Mutating a minibinder against a DUF4912 domain-containing protein

The target is a DUF4912 domain-containing protein from Bacillaceae: MKVKPADKRSVDEPAIRMLFRQPNSLVATWDIHPSWKKRLEEMFNIPWSDLPFALRLYDVTEREVKDDGLDSYVDYGINQESGQWIIFGIERGRTYCVDLGVRMLGGRFYPITRSNPVEVPS

The starting binder: MEELDKKLIKLMKFFVKNPKLLKESRKEAKKNGFKFQIKVIGELPRKGSDKTKPIYALEIDDPDNDISLEEIFSLFKKLILAFLKQ

Backbone model:
């Protein structure tokens, strides 16, 4: 048997994590390994510094299907550098997740990776 | 009852409603090593209601997570008061 298909990709894959932060906010952190920077540039034919990254926040309470974002999402453009976002105005008892992706002209969103779900305490 | 998140939302709303204040406050904070941005990033529908509520994002450059929400609140208050005294 030859290729271990996921080992290097699992380590190098883009990741975004989300945590609940008292009293009522979410903290999103993300990182994209340098090996993915070239892949994304080639995929979109856009230099890394110009890629229109965005976070898409979903309310996934009572939803297990990932067909498509319904009207229960918001988009926010982000800096490509690693950073921390604190999200306020969320509702207690709801469950949220966030996608990291690229938002092209015309509003099309290409998801790259999805966070863990986070339930906001009641 | 936790009041800090509500107080922060009020201050962030005030920044968004006053772009000149936000611009000057971001400039002043950066001089002291604190880079931040505030946006209203959308409104989410509420289950069982036709109404939506805005979602605020505070982007900060604090990779070690050294700055507490209390410190952010205190800084925002100081920035707003200083601007209003001008």
């Amino acid at each position: 048997m030859k290729v271990k298909p996921a080992d290097k990709r699992s380590v190098d894959e883009p990741a975004i994590r989300m945590l609940f932060r008292q009293p009522n906010s979410l903290v999103a952190t993300w990182d994209i390994h340098p090996s993915w920077k070239k892949r994304l540039e080639e995929m979109f034919n856009i230099p890394w510094s110009d890629l229109p990254f965005a976070l898409r926040l979903y309310d996934v309470t009572e939803r297990e299907v990932k067909d498509d974002g319904l009207d229960s999402y918001v988009d926010y453009g982000i800096n490509q550098e690693s950073g921390q976002w604190i999200i306020f105005g969320i509702e207690r008892g709801r469950t949220y997740c966030v996608d990291l992706g690229v938002r092209m002209l015309g509003g099309r969103f290409y998801p790259i990776t999805r966070s863990n779900p986070v339930e906001v305490p009641s | 009852m936790e009041e800090l998140d509500k107080k922060l939302i009020k201050l962030m709303k005030f920044f968004v409603k006053n772009p000149k204040l936000l611009k000057e406050s971001r400039k002043e904070a950066k001089k002291n090593g604190f880079k931040f941005q505030i946006k209203v990033i959308g409104e989410l529908p509420r289950k069982g209601s036709d109404k939506t509520k805005p979602i605020y994002a505070l982007e900060i450059d604090d990779p070690d997570n050294d700055i507490s929400l209390e410190e952010i609140f205190s800084l925002f208050k100081k920035l707003i008061l200083a601007f209003l005294k001008q």

All structures and changes in binding described here are computed predictions, not measurements.

1. What happens when the binder's leucine 8 goes to alanine, tyrosine 56 to lysine and isoleucine 67 to leucine? Leu8 packs against the target's Phe88, Tyr56 pairs backbone to backbone with that residue, and Ile67 makes a backbone hydrogen bond to the target's Arg21. The variant ranks far worse than the starting design and is dropped. It has no reliable pose, though thinner hydrophobic cover around Phe88 is a plausible cause.

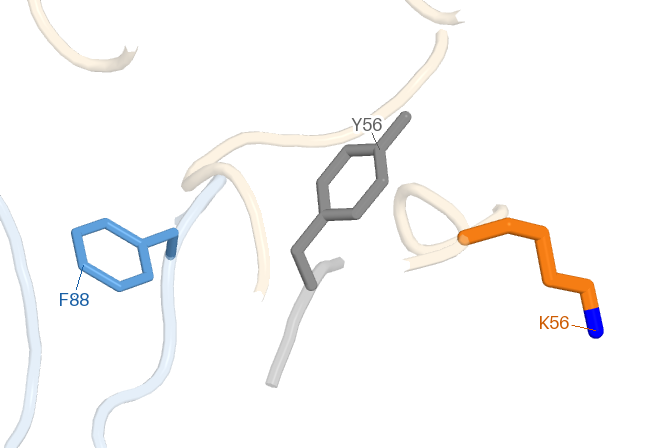
Tyrosine 56 to lysine near the target's Phe88, overlaid on the earlier pose, with the old side chain gray, the new one orange and the target blue. Here and below, any dashes link polar atoms that lie close in one sampled model; the text goes by what most predictions agree on, which may be fewer bonds.

2. How does the binder respond to isoleucine 9 to tryptophan and proline 54 to tyrosine? Ile9 rests on the target's Phe88, while Pro54 only grazes Phe88 and Gly89. This pair ranks far worse and is discarded. No dependable complex emerges, perhaps because the large rings crowd the same patch.

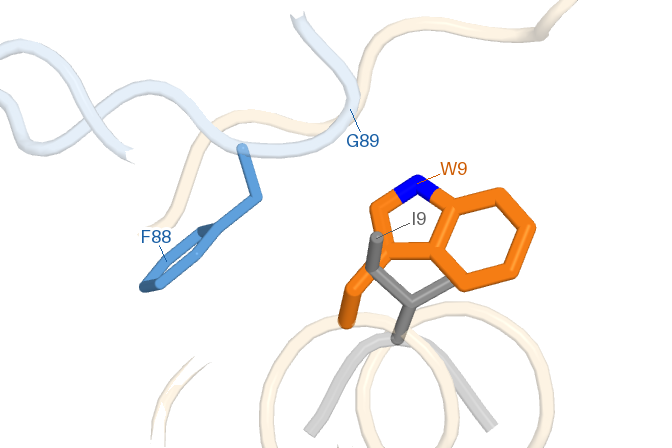
Isoleucine 9 to tryptophan, with the target's Phe88 and Gly89.

3. What comes of changing the binder's methionine 12 to tryptophan and leucine 69 to tryptophan? Both helical residues touch the target's Phe88, and Leu69 also meets its Arg21. Ranking far worse, the variant is set aside. Its placement is uncertain, but rigid indoles may not fit where flexible aliphatic chains do.

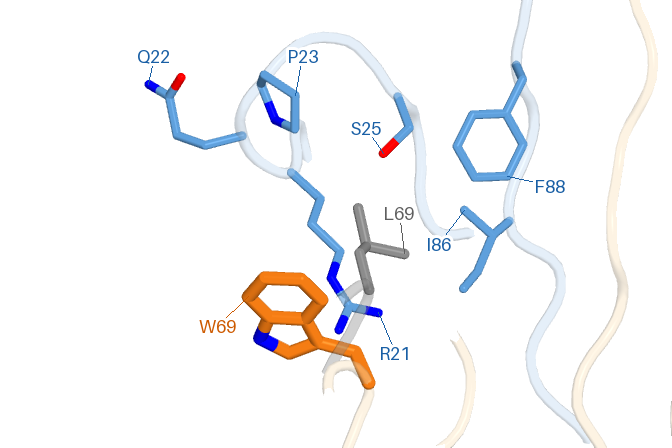
Leucine 69 to tryptophan, overlaid on the earlier pose, near the target's Arg21, Ile86 and Phe88.

4. What about isoleucine 41 to glutamine with arginine 46 to glutamate? The binder's Ile41 lies against the target's Val74 and Tyr76, and its Arg46 forms a salt bridge with the target's Glu91. The result ranks far worse, so the starting design stays. With no trustworthy pose, one can only infer that Glu46 repels Glu91, or that polar glutamine suits a hydrophobic patch poorly.

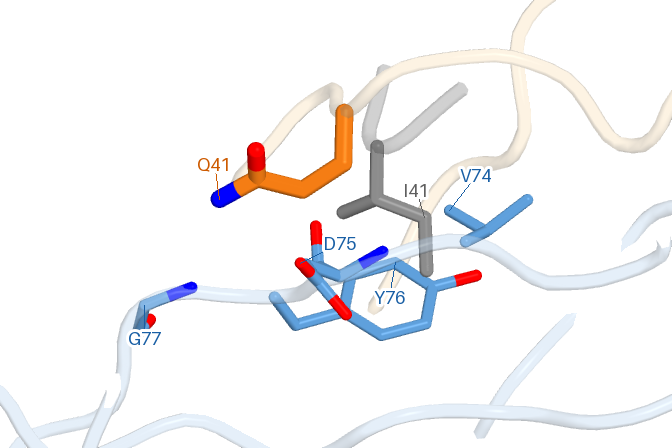
Isoleucine 41 to glutamine, with the target's Val74 and Tyr76.

5. How do glycine 42 to leucine, proline 45 to tyrosine and leucine 58 to tryptophan fare together? On the target, Gly42 brushes Val74 and Pro45 touches Asp71, while Leu58 pairs with the backbone of Ile86 and packs against Ile86 and Phe88. They rank far worse and are not kept. The binder finds no convincing position. Each mutation adds bulk, and any could disturb the fit of its strands.

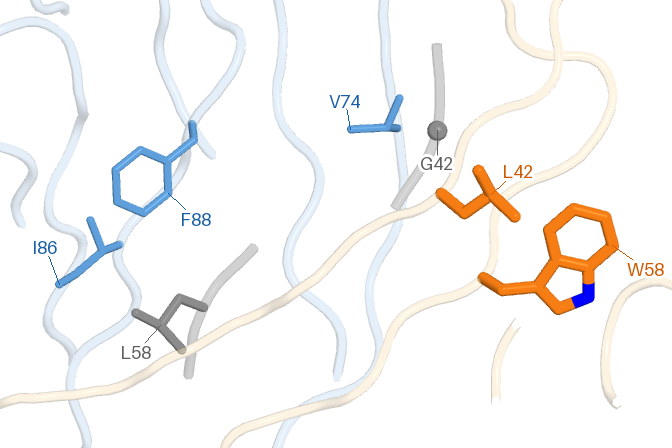
Leucine 58 to tryptophan and glycine 42 to leucine, overlaid on the earlier pose, with the target's Val74, Ile86 and Phe88.

6. What follows from glutamine 37 to asparagine, arginine 46 to isoleucine and tyrosine 56 to threonine? The binder's Gln37 has no lasting target contact, Arg46 pairs with the target's Glu91, and Tyr56 bonds to the backbone of the target's Phe88. This variant ranks far worse and is dropped. No clear pose is predicted, and the old contacts do not settle why, since threonine could in principle make the same backbone bond.

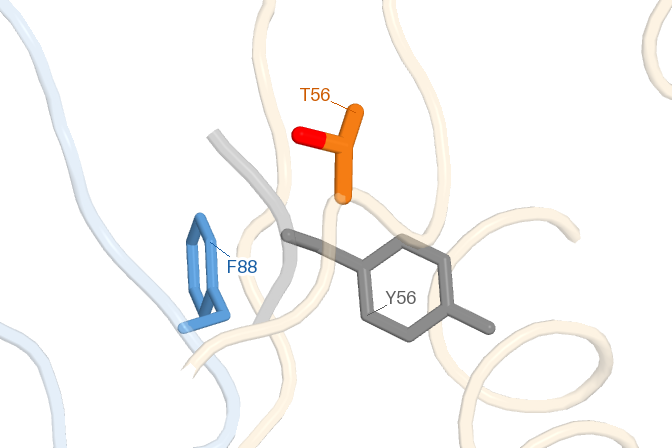
Tyrosine 56 to threonine, overlaid on the earlier pose, beside the target's Phe88.

7. What is the effect of aspartate 5 to arginine and glutamate 43 to aspartate? Asp5, in the binder's first helix, sits against the target's Pro23 and Asn24, and Glu43 skims the target's Val74. The combination ranks far worse, leaving the starting design in place. The docking becomes unreliable, possibly because a long, positive arginine does not suit the space beside that target loop.

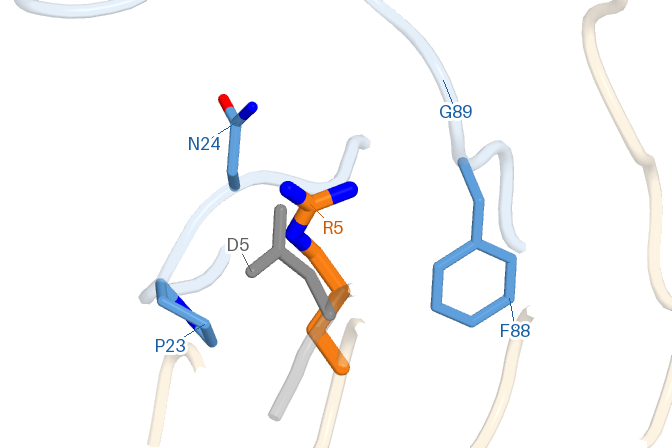
Aspartate 5 to arginine, with the target's Pro23, Asn24 and Phe88.

8. Where do isoleucine 67 to tryptophan and isoleucine 72 to phenylalanine leave the binder? Its Ile67 makes a backbone hydrogen bond to the target's Arg21, and its Ile72 has only a glancing contact with the target's Ile86. The variant ranks worse and is rejected. Its pose is in doubt, but the rings might disrupt packing in and around the binder's third helix.

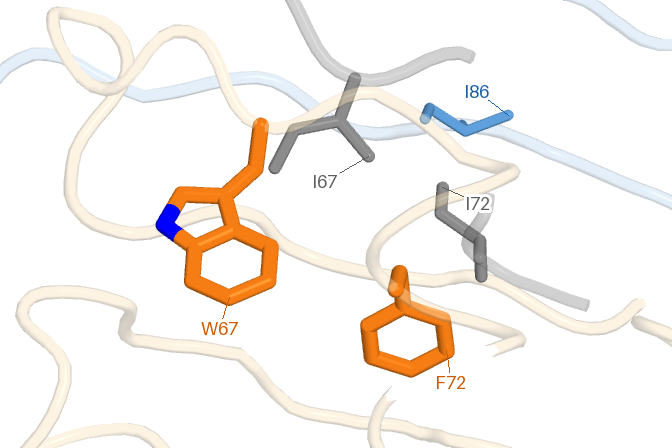
Isoleucine 67 to tryptophan and isoleucine 72 to phenylalanine, with the target's Ile86.

9. What do isoleucine 55 to valine, leucine 58 to phenylalanine and glutamate 59 to aspartate do? All lie in the binder's third strand. On the target, Ile55 touches Gly89, Leu58 meets Ile86 and Phe88, and Glu59 rests on Trp85. Though chemically modest, the mutations rank far worse and are abandoned. No credible complex forms, suggesting that side-chain length and shape matter somewhere along this strand.

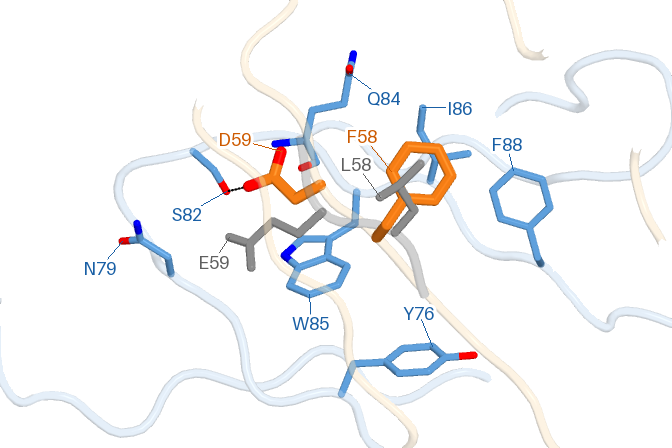
Glutamate 59 to aspartate and leucine 58 to phenylalanine, near the target's Trp85, Ile86 and Phe88.

10. What happens with valine 40 to glutamate and glycine 48 to asparagine? Both sit in binder loops, and neither touches the target consistently. The variant ranks far better and becomes the best design so far. The new side chains make no steady contact either. Elsewhere, the binder's Lys39 gains a hydrogen bond to the backbone of the target's Gly77, and its Asn65 loses one to the target's Arg21. These contacts hardly explain so large a gain, which may reflect altered loop shape.

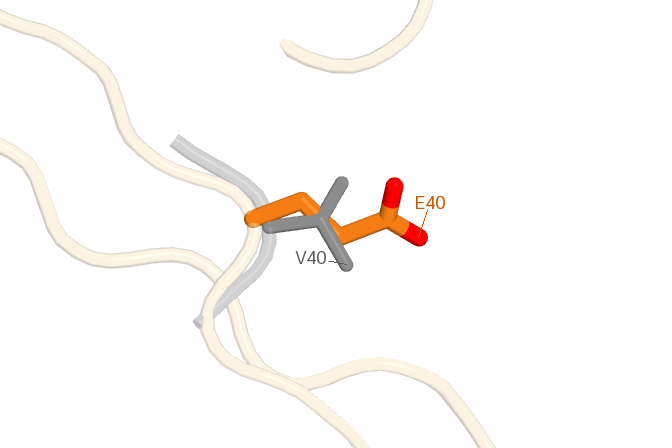
Valine 40 to glutamate, with no target residue near enough to draw.

11. How does this design take arginine 46 to leucine and alanine 57 to leucine? The binder's Arg46 has its salt bridge to the target's Glu91, and its Ala57 touches the target's Tyr76. The pair ranks better, and both mutations are carried forward. Leu46 gives up the salt bridge but packs against the target's Glu91 and Arg94, while Leu57 reaches the target's Tyr76, Trp85 and Ile87. The binder's Lys47 also gains backbone hydrogen bonds to the target's Asp59 and Arg94. Fuller hydrophobic packing probably helps, though neither mutation is tested alone.

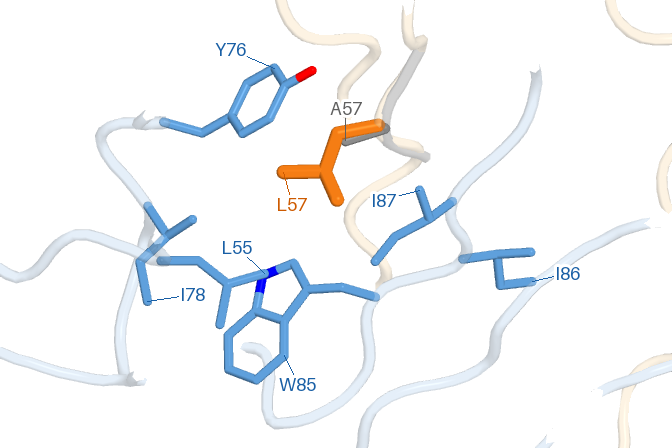
Alanine 57 to leucine, among the target's Leu55, Tyr76, Trp85 and Ile87.

12. What results from leucine 8 to valine, proline 45 to lysine and isoleucine 67 to leucine? In the best design so far, Leu8 packs on the target's Phe88, Pro45 makes a backbone hydrogen bond to the target's Ser72, and Ile67 just brushes the target's Arg21. This variant ranks better, so all three are kept. Val8 and Lys45 preserve the old contacts, and Leu67 makes a backbone hydrogen bond to Arg21. The binder's Lys51 gains a salt bridge to the target's Glu91 and its Tyr56 now packs on Phe88, while its Leu58 and Leu69 lose some packing. The benefit may come from a small resettling of the whole interface.

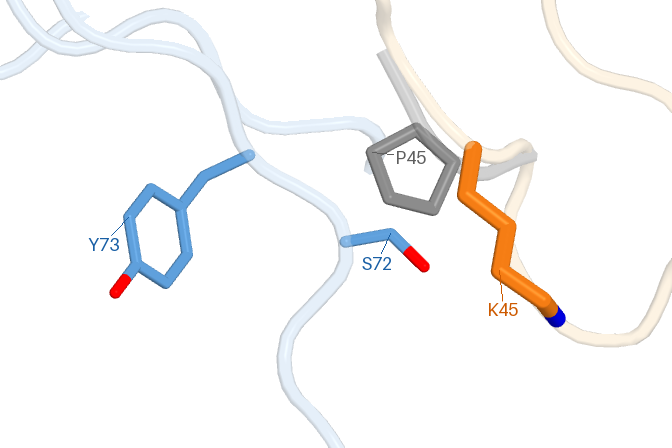
Proline 45 to lysine, beside the target's Ser72 and Tyr73.

13. What if the binder's leucine 57 returns to alanine and leucine 67 to isoleucine? Leu57 nestles among the target's Leu55, Tyr76, Trp85 and Ile87, and Leu67 bonds through its backbone to the target's Arg21. The double reversal ranks worse, and the leucines stay. Ile67 keeps the hydrogen bond, but Ala57 touches only Trp85, and the binder's Ile55 loses its hold on Tyr76. Despite some packing gained elsewhere, the underfilled hydrophobic patch is the likelier cause.

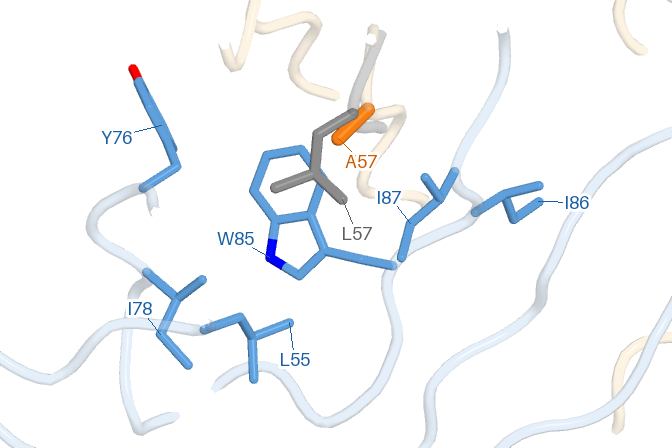
Leucine 57 to alanine, with the target's Leu55, Tyr76, Trp85 and Ile87.

14. How do lysine 47 to aspartate and isoleucine 60 to serine compare with the best design so far? The binder's Lys47 makes backbone hydrogen bonds to the target's Asp59, Ser72 and Arg94. Its Ile60 pairs with the backbone of the target's Gly83 and Gln84 and packs against Gln84 and Ile86. They rank far worse and are discarded. The pose can no longer be trusted. Aspartate may be repelled by the target's Asp59, and serine offers little hydrophobic surface to Ile86.

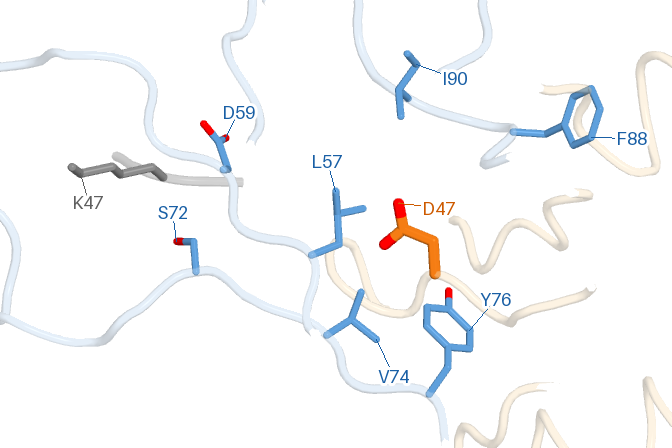
Lysine 47 to aspartate, overlaid on the earlier pose, near the target's Asp59 and Ser72.

15. What do lysine 39 to arginine and aspartate 61 to proline bring? The binder's Lys39 lies on the target's Tyr76 and hydrogen bonds to the backbone of Gly77, while its Asp61 lightly contacts the target's Asn79, Glu81, Ser82 and Gly83. The variant ranks worse and is not adopted. Arg39 only grazes Gly77, and Pro61 stays marginal. The binder's Asp66 gains a salt bridge to the target's Arg21, but its Ile55, Tyr56 and Leu57 each lose a contact. Arginine's broader tip may fit poorly, or proline may strain the adjoining strand.

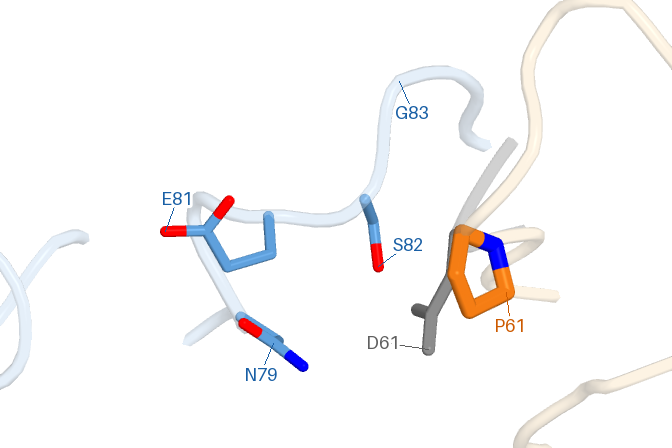
Aspartate 61 to proline, with the target's Asn79, Glu81, Ser82 and Gly83.

16. What happens on changing aspartate 5 to asparagine and asparagine 48 to glycine? The binder's Asp5 touches the target's Pro23, Asn24 and Phe88, and its Asn48 by now rests against the target's Arg63 and Asp67. This pair ranks worse, so the best design so far stands. Asn5 retains only Pro23, and Gly48 has no lasting contact. New contacts appear elsewhere, but the binder's Lys47 lets go of the target's Asp59, and its Lys51 loses the salt bridge to Glu91. Glycine may loosen this loop, although position 5 could matter as well.

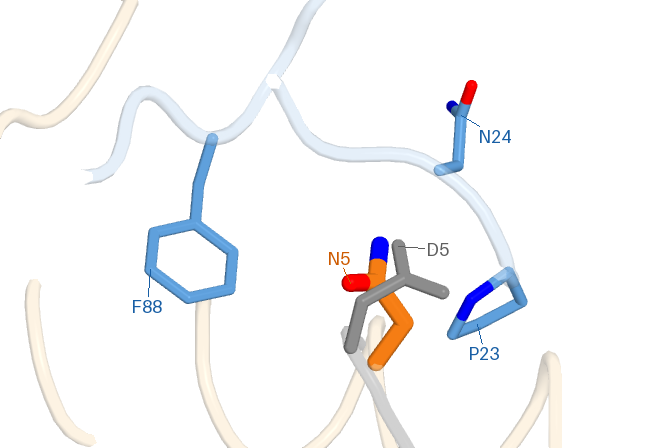
Aspartate 5 to asparagine, with the target's Pro23, Asn24 and Phe88.

The best design overall is variant 12, which ranks far better than the start and has a confidently predicted interface. It carries the new residues Val8, Glu40, Lys45, Leu46, Asn48, Leu57 and Leu67: MEELDKKVIKLMKFFVKNPKLLKESRKEAKKNGFKFQIKEIGELKLKNSDKTKPIYLLEIDDPDNDLSLEEIFSLFKKLILAFLKQ

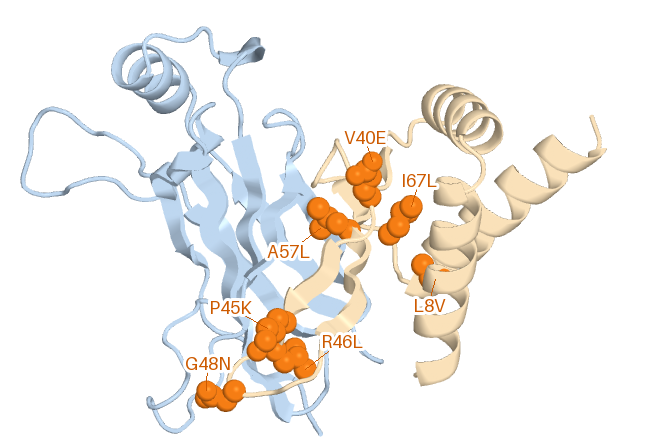
The final complex, with the target pale blue, the binder pale orange and side chains that differ from the start as orange spheres.

The predictions favor a binder strand that pairs with the target's backbone, with Tyr56, Leu58 and Ile60 bonding along the target's stretch from Gly83 to Phe88. Around the target's Phe88 they favor aliphatic side chains at binder positions 8, 9, 12 and 69. Leucine at binder position 57 suits the hydrophobic patch formed by the target's Leu55, Tyr76, Trp85 and Ile87, flanked by the binder's Ile55 and a full-length Glu59 against Trp85.

At the edges, the favored binder has Asp5 by the target's Pro23 and Asn24, Lys39 reaching the target's Gly77, and Lys51 and Lys53 countering the target's Glu91. Its Leu46, Lys47 and Asn48 hold a loop against the target's Arg94, Asp59 and Arg63. Glu40 belongs to the largest predicted gain, although it makes no steady contact.

The predictions argue against new aromatic bulk around the target's Phe88 and Ile86, acidic residues facing its Glu91 or Asp59, and smaller side chains at binder positions 57 and 60. Every variant combines mutations, so each single-position preference remains an inference.